# A nanobody against a helix-hairpin-helix protein from Mammaliicoccus sciuri

The surface covered by this nanobody centered on a short, glycine-rich loop and the helices on either side of it. The target was a helix-hairpin-helix domain-containing protein from Mammaliicoccus sciuri, and the sequence used may be just one domain of it. All structures and binding effects described here were computed, and none was measured.

Target sequence: MPSVNTNQSTNDKVEVNINTGDKSEIEKLPGIGPSKADAILHYRETNGEFKTVDDLKKVKGFGDKTVESLKDFIVLN

Starting nanobody: QVQLVESGGGLVQPGRSLRLSCAASGYTISDNSMAWYRQAPGKQRELVASINRYGSAYYADSVKGRFTISRDNGKNTVYLQMNSLKPEDTAVYYCNVGDDDYWGQGTQVTVSS

Here is the predicted structure of the unmutated complex.
């Protein structure tokens, strides 16, 4: 029986856990560089885990449009 | 002073290619995520492609397989190779730094028969 190649999730399917990911994992989010990744980590350290994706609006530099653009790439838990 | 200068736009026929460049001055791009956005008249600005400092790239579904983002950190420049251009790709294309609110002036791309 031929083997099915199942390993081809491309980099265009981005799923990042912002509650468990380290800085380089968070930087996989489109348009997120080191400063915004640090802001996520700082929020997590001081406020605990994100409960919803909309909690990102509480992070410095994350407004409504930024959070909306990231929704499809973020997982929690 | 930070400047991002886009170039390489123009008027082309469908099916042709263009290569956009974004040269940065006063800012070192190697430490950040870089992106291309586009805005057609009467539409919202949309993300086309981004590349993080580790080289991981993202593409909007509408351009996947046709466009390639790349960076040359030695020249402090990010590129967008646009192949198989279609009329719906017509827009002003903007370069953007991911962590900061730095934008270029835009370069017009018009795809018309």
């Amino acid at each position: 029986m031929p083997s099915v190649n199942t390993n081809q999730s491309t980099n265009d399917k981005v799923e990042v856990n912002i509650n468990t990911g380290d800085k380089s994992e968070i930087e996989k989010l489109p348009g997120i560089g080191p400063s915004k990744a640090d802001a996520i980590l700082h929020y997590r350290e001081t406020n605990g885990e994100f409960k919803t994706v909309d909690d990102l609006k509480k992070v410095k530099g994350f407004g409504d449009k930024t959070v909306e653009s990231l929704k499809d790439f973020i997982v929690l838990n | 002073q930070v400047q991002l200068v886009e170039s390489g736009g123009g008027l082309v026929q469908p099916g042709r290619s263009l290569r956009l460049s974004c040269a940065a001055s006063g800012y070192t791009i190697s430490d950040n995520s870089m992106a291309w956005y586009r805005q057609a008249p009467g539409k919202q600005r949309e993300l086309v492609a981004s590349i993080n400092r580790y080289g991981s790239a993202y593409y909007a579904d509408s351009v996947k397989g046709r466009f390639t983002i790349s960076r040359d950190n030695g020249k402090n420049t990010v590129y967008l190779q646009m192949n198989s251009l279609k009329p719906e790709d017509t827009a002003v294309y903007y370069c953007n730094v991911g962590d900061d609110d730095y934008w270029g002036q835009g370069t017009q791309v018009t795809v018309s028969s």

Residues are numbered sequentially along each chain, without an antibody numbering scheme. In the starting model, binder S33 in CDR1 rested on G31 of the target's P30–G33 loop. CDR2 reached target S24 and E27 in the preceding helix, along with P30, P34 and F73, while CDR3 met S35 and K36 in the following helix. Framework residues D61 and K64 lay near target D12.

Each candidate carried one or more swaps and was compared with the reference, the best design up to that point.

## CDR1 and CDR2 around the target loop

The first candidate combined N32F and S33M in CDR1 with A57H in CDR2, and the predicted effect was strongly negative. Binder N32 had only grazed target G33 and P34, S33 had sat against G31, and A57 had lacked a steady partner. With all three enlarged, no reliable complex emerged. Crowding at the loop was plausible, but no single swap could be blamed.

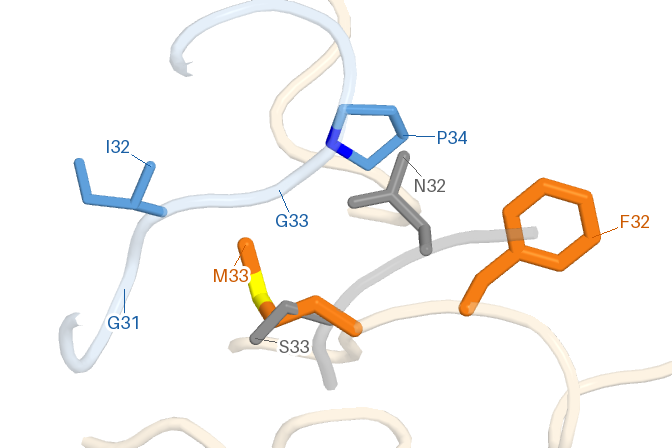
Binder swaps S33M and N32F beside target G31, I32, G33 and P34, with old side chains in gray, new ones in orange and target residues in blue. Dashes in these pictures mark polar contacts in a single prediction; only those that persist from model to model count as bonds in the text.

S56F, in CDR2, was predicted to be very helpful. The serine had made no lasting contact, whereas the phenylalanine lay against target V14 and K28, and framework L47 gained a contact with target P30. A valine and the aliphatic stem of a lysine can together offer a nonpolar patch, which the ring probably covered. This candidate became the reference.

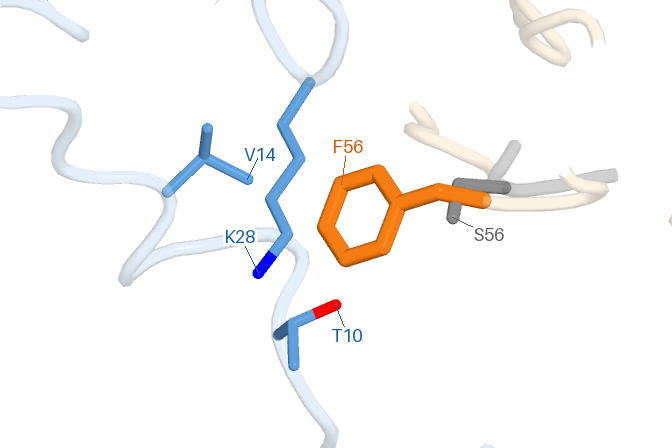
Binder swap S56F with target T10, V14 and K28.

## CDR3 at the start of a target helix

For D99A, the predicted effect was negative. Binder D99 had nestled against target G33, S35 and K36 and hydrogen-bonded to the backbone of all three. The first turn of a helix exposes backbone NH groups, which suit a carboxylate well, and alanine could not accept such bonds. The nanobody shifted, leaving A99 against target K36, F62 and T66. Binder G98 lost its backbone hydrogen bond to K36, and binder R45 came close to the like-charged target K65.

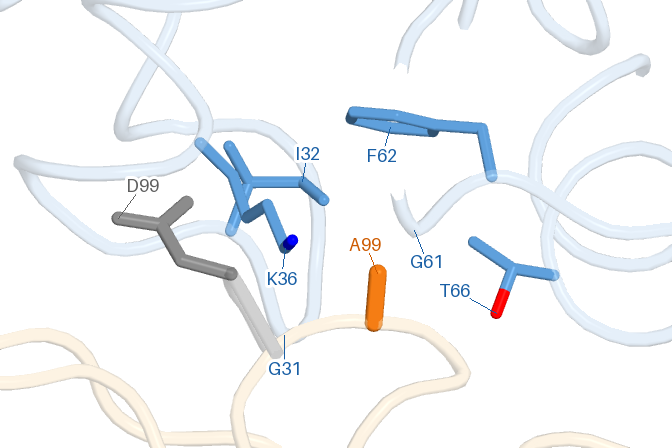
Binder swap D99A, with the old binder laid onto the new pose, near target G31, I32, K36, G61, F62 and T66.

## Positions along the P30–G33 loop

N32D in CDR1 was predicted to be harmful. Asparagine and aspartate both just brushed target G33 and P34, so the contacts did not explain the loss.

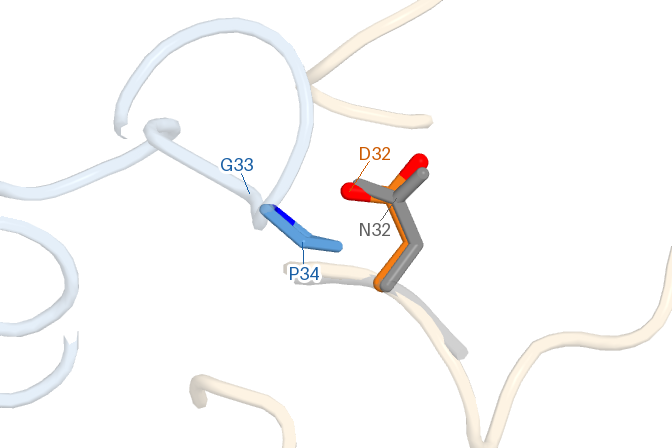
Binder swap N32D with target G33 and P34.

A large negative effect was predicted for S50I in CDR2. The serine had fitted against target P30, and with isoleucine the nanobody could not be placed with confidence. A nonpolar side chain might seem a good partner for proline, but there was probably too little room for a branched one.

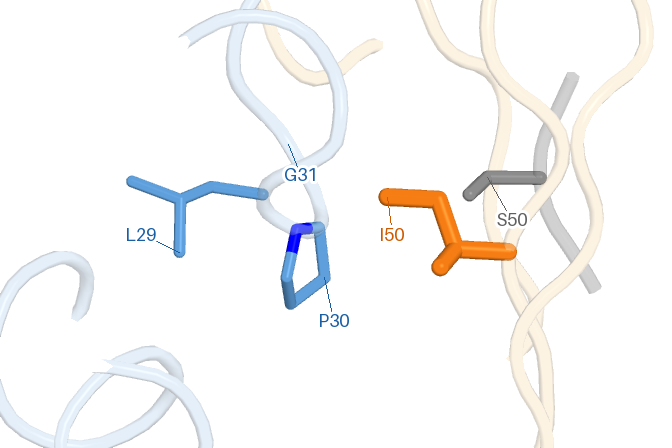
Binder swap S50I with target L29, P30 and G31.

S33D, made alone, was predicted to be very harmful. Serine's contact with target G31 gave way to a model with no dependable binding position. Because glycine has no side chain, binder position 33 faced the loop's backbone, where a larger, charged group may have been hard to bury.

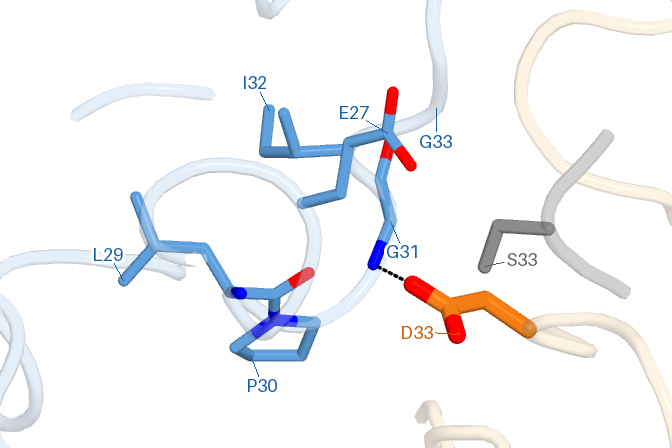
Binder swap S33D with target E27, L29, P30, G31, I32 and G33.

The next candidate carried S33W, Y58H and G98R, one in each CDR, and its predicted effect was heavily negative. In the reference, binder S33 had touched target G31, Y58 had covered N11, P30 and F73, and G98 had made a backbone hydrogen bond to K36. No convincing arrangement remained. Two very small residues had become very large, which suggested crowding, although the three effects could not be separated. The reference still carried only S56F.

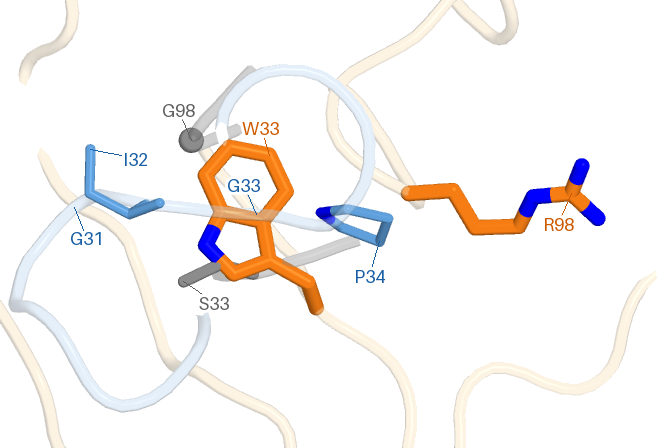
Binder swaps S33W and G98R with target G31, I32, G33 and P34.

## CDR2 across P30 and the E27 helix

Y58A was predicted to be helpful. Of the tyrosine's partners, target N11, P30 and F73, alanine kept only P30, but the nanobody settled differently. Framework L47 now reached target F73, and binder S50 gained a hydrogen bond to the backbone of G31, while binder Y54 lost its packing on S24 and E27. Removing the ring may have let the central loop seat better. The swap joined S56F in the reference.

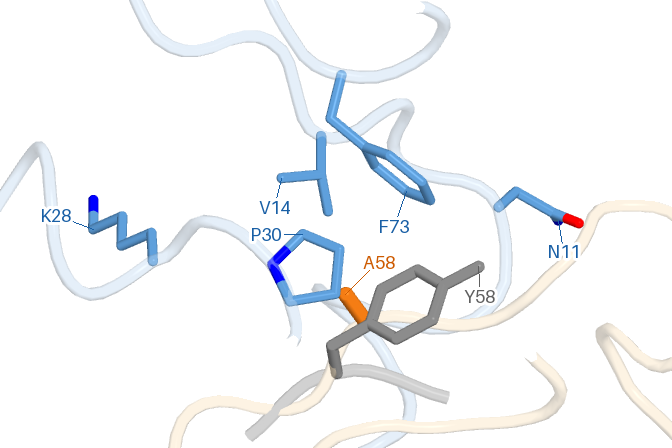
Binder swap Y58A with target N11, V14, K28, P30 and F73.

Y54F was predicted to be harmless, with no real gain either. The tyrosine had by then been only skimming target M1 and E27, and phenylalanine rested more fully on E27. The hydroxyl appeared dispensable, and the reference stayed unchanged.

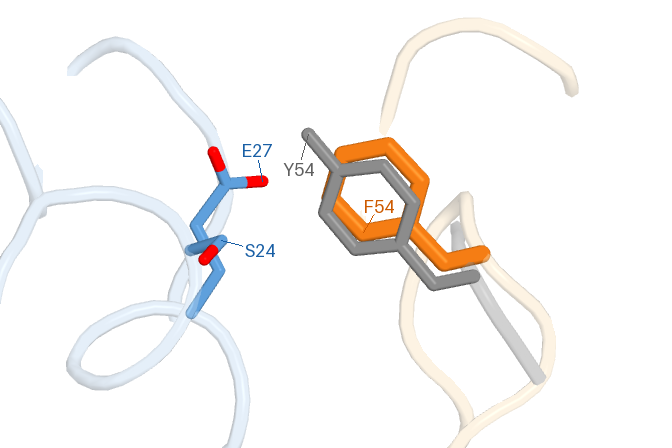
Binder swap Y54F with target S24 and E27.

S50I was tried again on this newer reference, and the predicted effect was sharply negative. Here the serine both touched target P30 and hydrogen-bonded to the G31 backbone, while isoleucine gave no trustworthy complex. The same swap had failed before that bond appeared, so bulk was a likelier common cause than the lost bond alone.

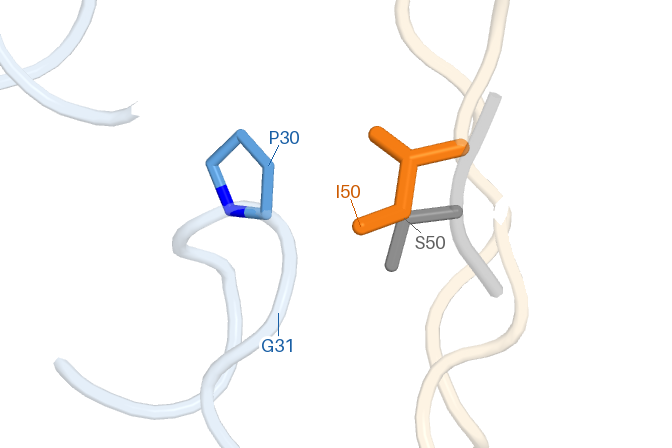
Binder swap S50I with target P30 and G31.

R53S was predicted to be severely harmful. The arginine had formed a salt bridge with target E27 and lain against P34, despite the nearby positive charge of target K23. Serine hardly reached E27, and the nanobody moved, bringing binder Y54 back onto that glutamate. Arginine's charge and length together seemed to outweigh any repulsion from K23.

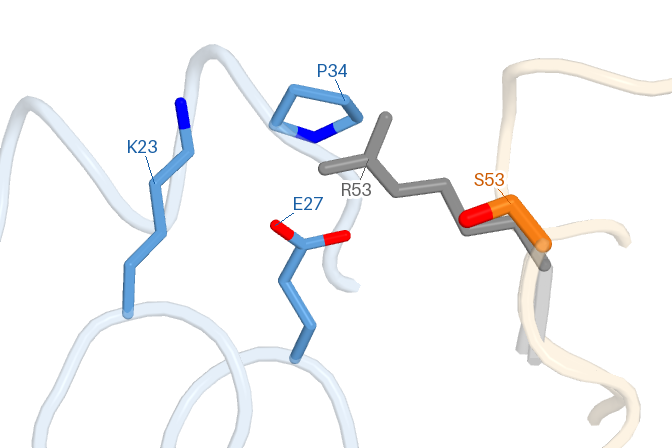
Binder swap R53S with target K23, E27 and P34.

For Y54R, the predicted effect was neutral. In place of the tyrosine's glancing contacts, arginine touched target S24 and made a salt bridge with E27. That brought no clear benefit, perhaps because binder R53 already paired with the same glutamate. The swap was not kept.

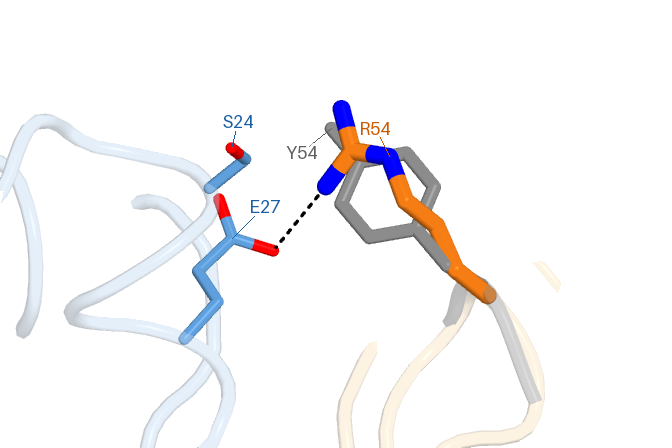
Binder swap Y54R with target S24 and E27.

## CDR2 toward the target's N-terminal segment

Together, S33A, Y54F and A57L had a positive predicted effect. Binder A33 gave up a hydrogen bond that serine had been making to the target G31 backbone, yet stayed against G31 and I32. F54 lay on target S24 and E27, where tyrosine had made little contact. Position 57 went from brushing target V14 to hydrogen-bonding with Q8 through its own backbone, and binder F56 also reached Q8.

Y54F alone had been neutral, which hinted that the other swaps or the combination mattered, but none could be credited individually. All three entered the reference.

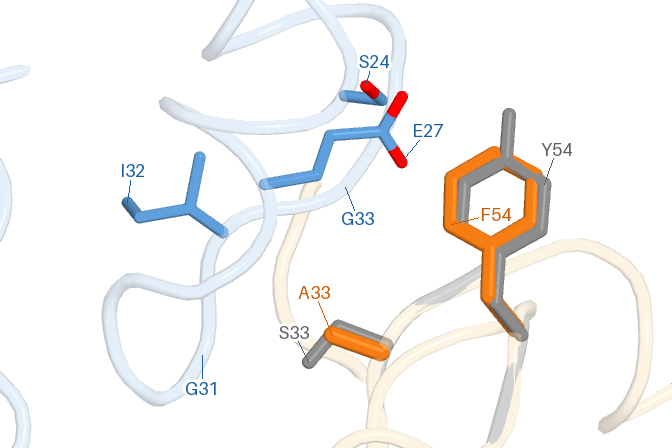
Binder swaps S33A and Y54F with target S24, E27, G31, I32 and G33.

A candidate with F54Y, F56P and G98S was predicted to be highly harmful. Binder F54 had contacted target S24 and E27, F56 had covered Q8, V14 and K28, and G98 had bonded to K36 through its backbone. The new model had no credible binding mode. Proline removed a useful ring and restricted the CDR2 backbone, making it a reasonable suspect, though it was never tested alone.

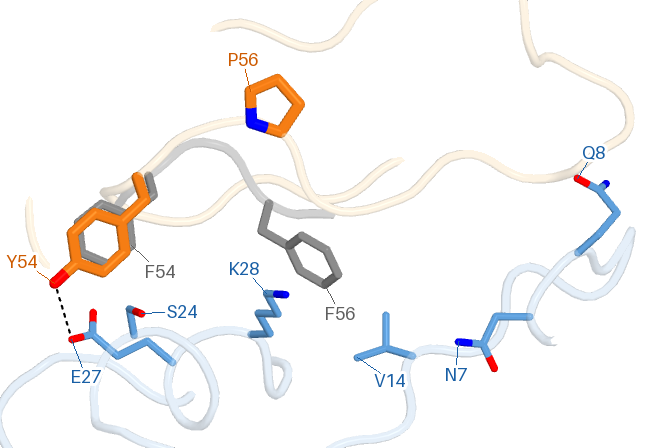
Binder swaps F54Y and F56P with target N7, Q8, V14, S24, E27 and K28.

The predicted effect of A58L was negative. Leucine added target V14 and F73 to alanine's contact with P30. However, binder S50 lost its hydrogen bond to G31, and both F56 and L57 lost their hold on Q8. Like tyrosine before it, leucine may have propped the nanobody away from a better fit, so alanine stayed.

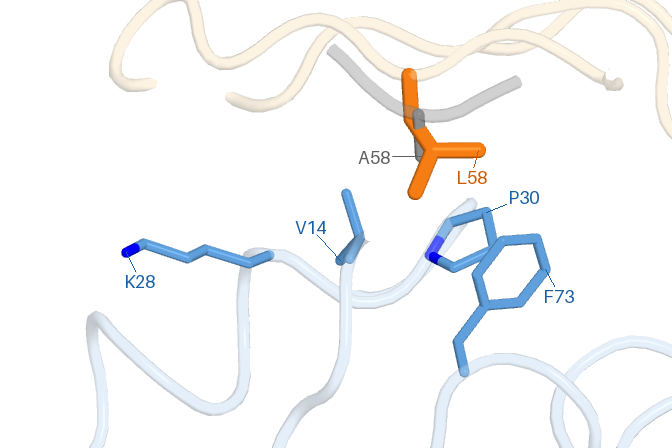
Binder swap A58L with target V14, K28, P30 and F73.

## Backbone contacts from E27 to K36

The combination of A33D, L57S and D99G was predicted to be very harmful. Binder A33 had sat on target G31 and I32, L57 had bonded to Q8, and D99 had held the backbone of G33, S35 and K36. No reliable placement survived. Aspartate at 33 and removal of the carboxylate at 99 had each been unfavorable earlier, so either could have contributed, and the role of L57S remained unknown.

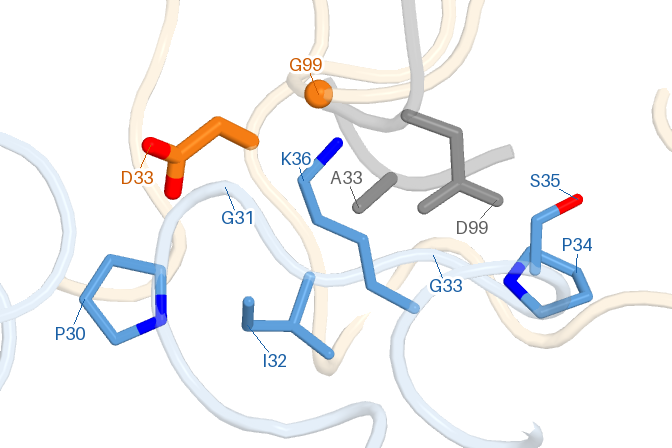
Binder swaps D99G and A33D with target P30, G31, I32, G33, P34, S35 and K36.

N52M in CDR2 had a large negative predicted effect. The asparagine had hydrogen-bonded to the backbone of target E27, and with methionine the binding position became uncertain. A short amide can donate a hydrogen bond to a backbone carbonyl, which the longer, nonpolar methionine side chain cannot do, and this probably mattered here.

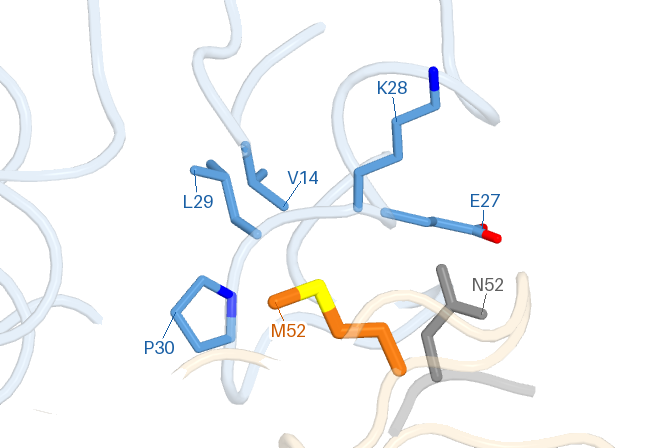
Binder swap N52M with target V14, E27, K28, L29 and P30.

D99V was predicted to be strongly harmful. Like alanine, valine lay against target K36, F62 and T66 and made none of the aspartate's hydrogen bonds to G33, S35 and K36. Binder D101 gained a salt bridge with K36, but S50 lost its bond to G31 and F56 left Q8. Nonpolar contact again seemed a poor substitute for satisfying the exposed backbone.

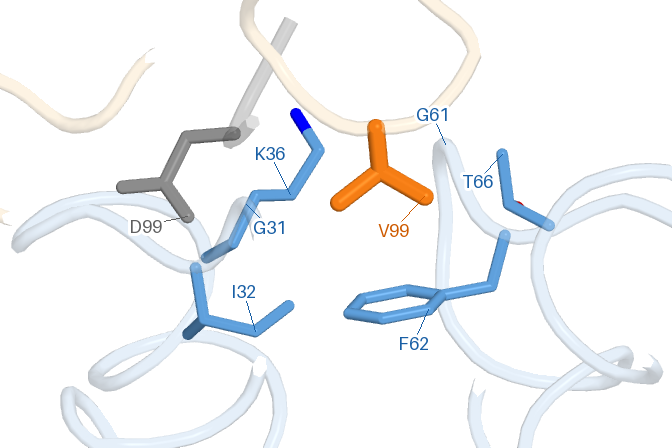
Binder swap D99V, with the old binder laid onto the new pose, near target G31, I32, K36, G61, F62 and T66.

## The resulting interface

The best design carried S33A, Y54F, S56F, A57L and Y58A. It was predicted to be far better than the starting nanobody, and its interface was modelled with confidence.

Final nanobody: QVQLVESGGGLVQPGRSLRLSCAASGYTISDNAMAWYRQAPGKQRELVASINRFGFLAYADSVKGRFTISRDNGKNTVYLQMNSLKPEDTAVYYCNVGDDDYWGQGTQVTVSS

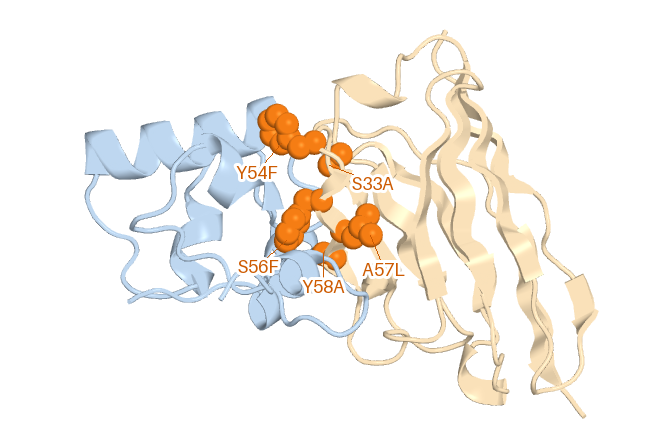
The whole final complex, with the target in pale blue, the binder in pale orange and side chains that differ from the start as orange spheres.

## What this target wants from a binder

The predictions favored small binder side chains facing the target's central loop: alanine or serine at 33 against G31 and I32, serine at 50 against P30 and G31, and alanine at 58 beside P30. Larger nonpolar residues fitted around this center, above all binder F56 on target V14 and K28, with framework L47 on P30 and F73.

They also favored keeping three polar anchors: binder N52 on the target E27 backbone, R53 paired with the E27 side chain, and D99 on the backbone of G33, S35 and K36. Binder G98 and L57 added backbone hydrogen bonds to target K36 and Q8, although their side-chain needs were never isolated. Position 54 was permissive, accepting tyrosine, phenylalanine or arginine.

The predictions argued against aspartate at binder positions 32 and 33, extra bulk at 50 and 58, and nonpolar or shortened replacements for the anchors. Added contacts were no advantage when they came at the cost of hydrogen bonds to the target's backbone.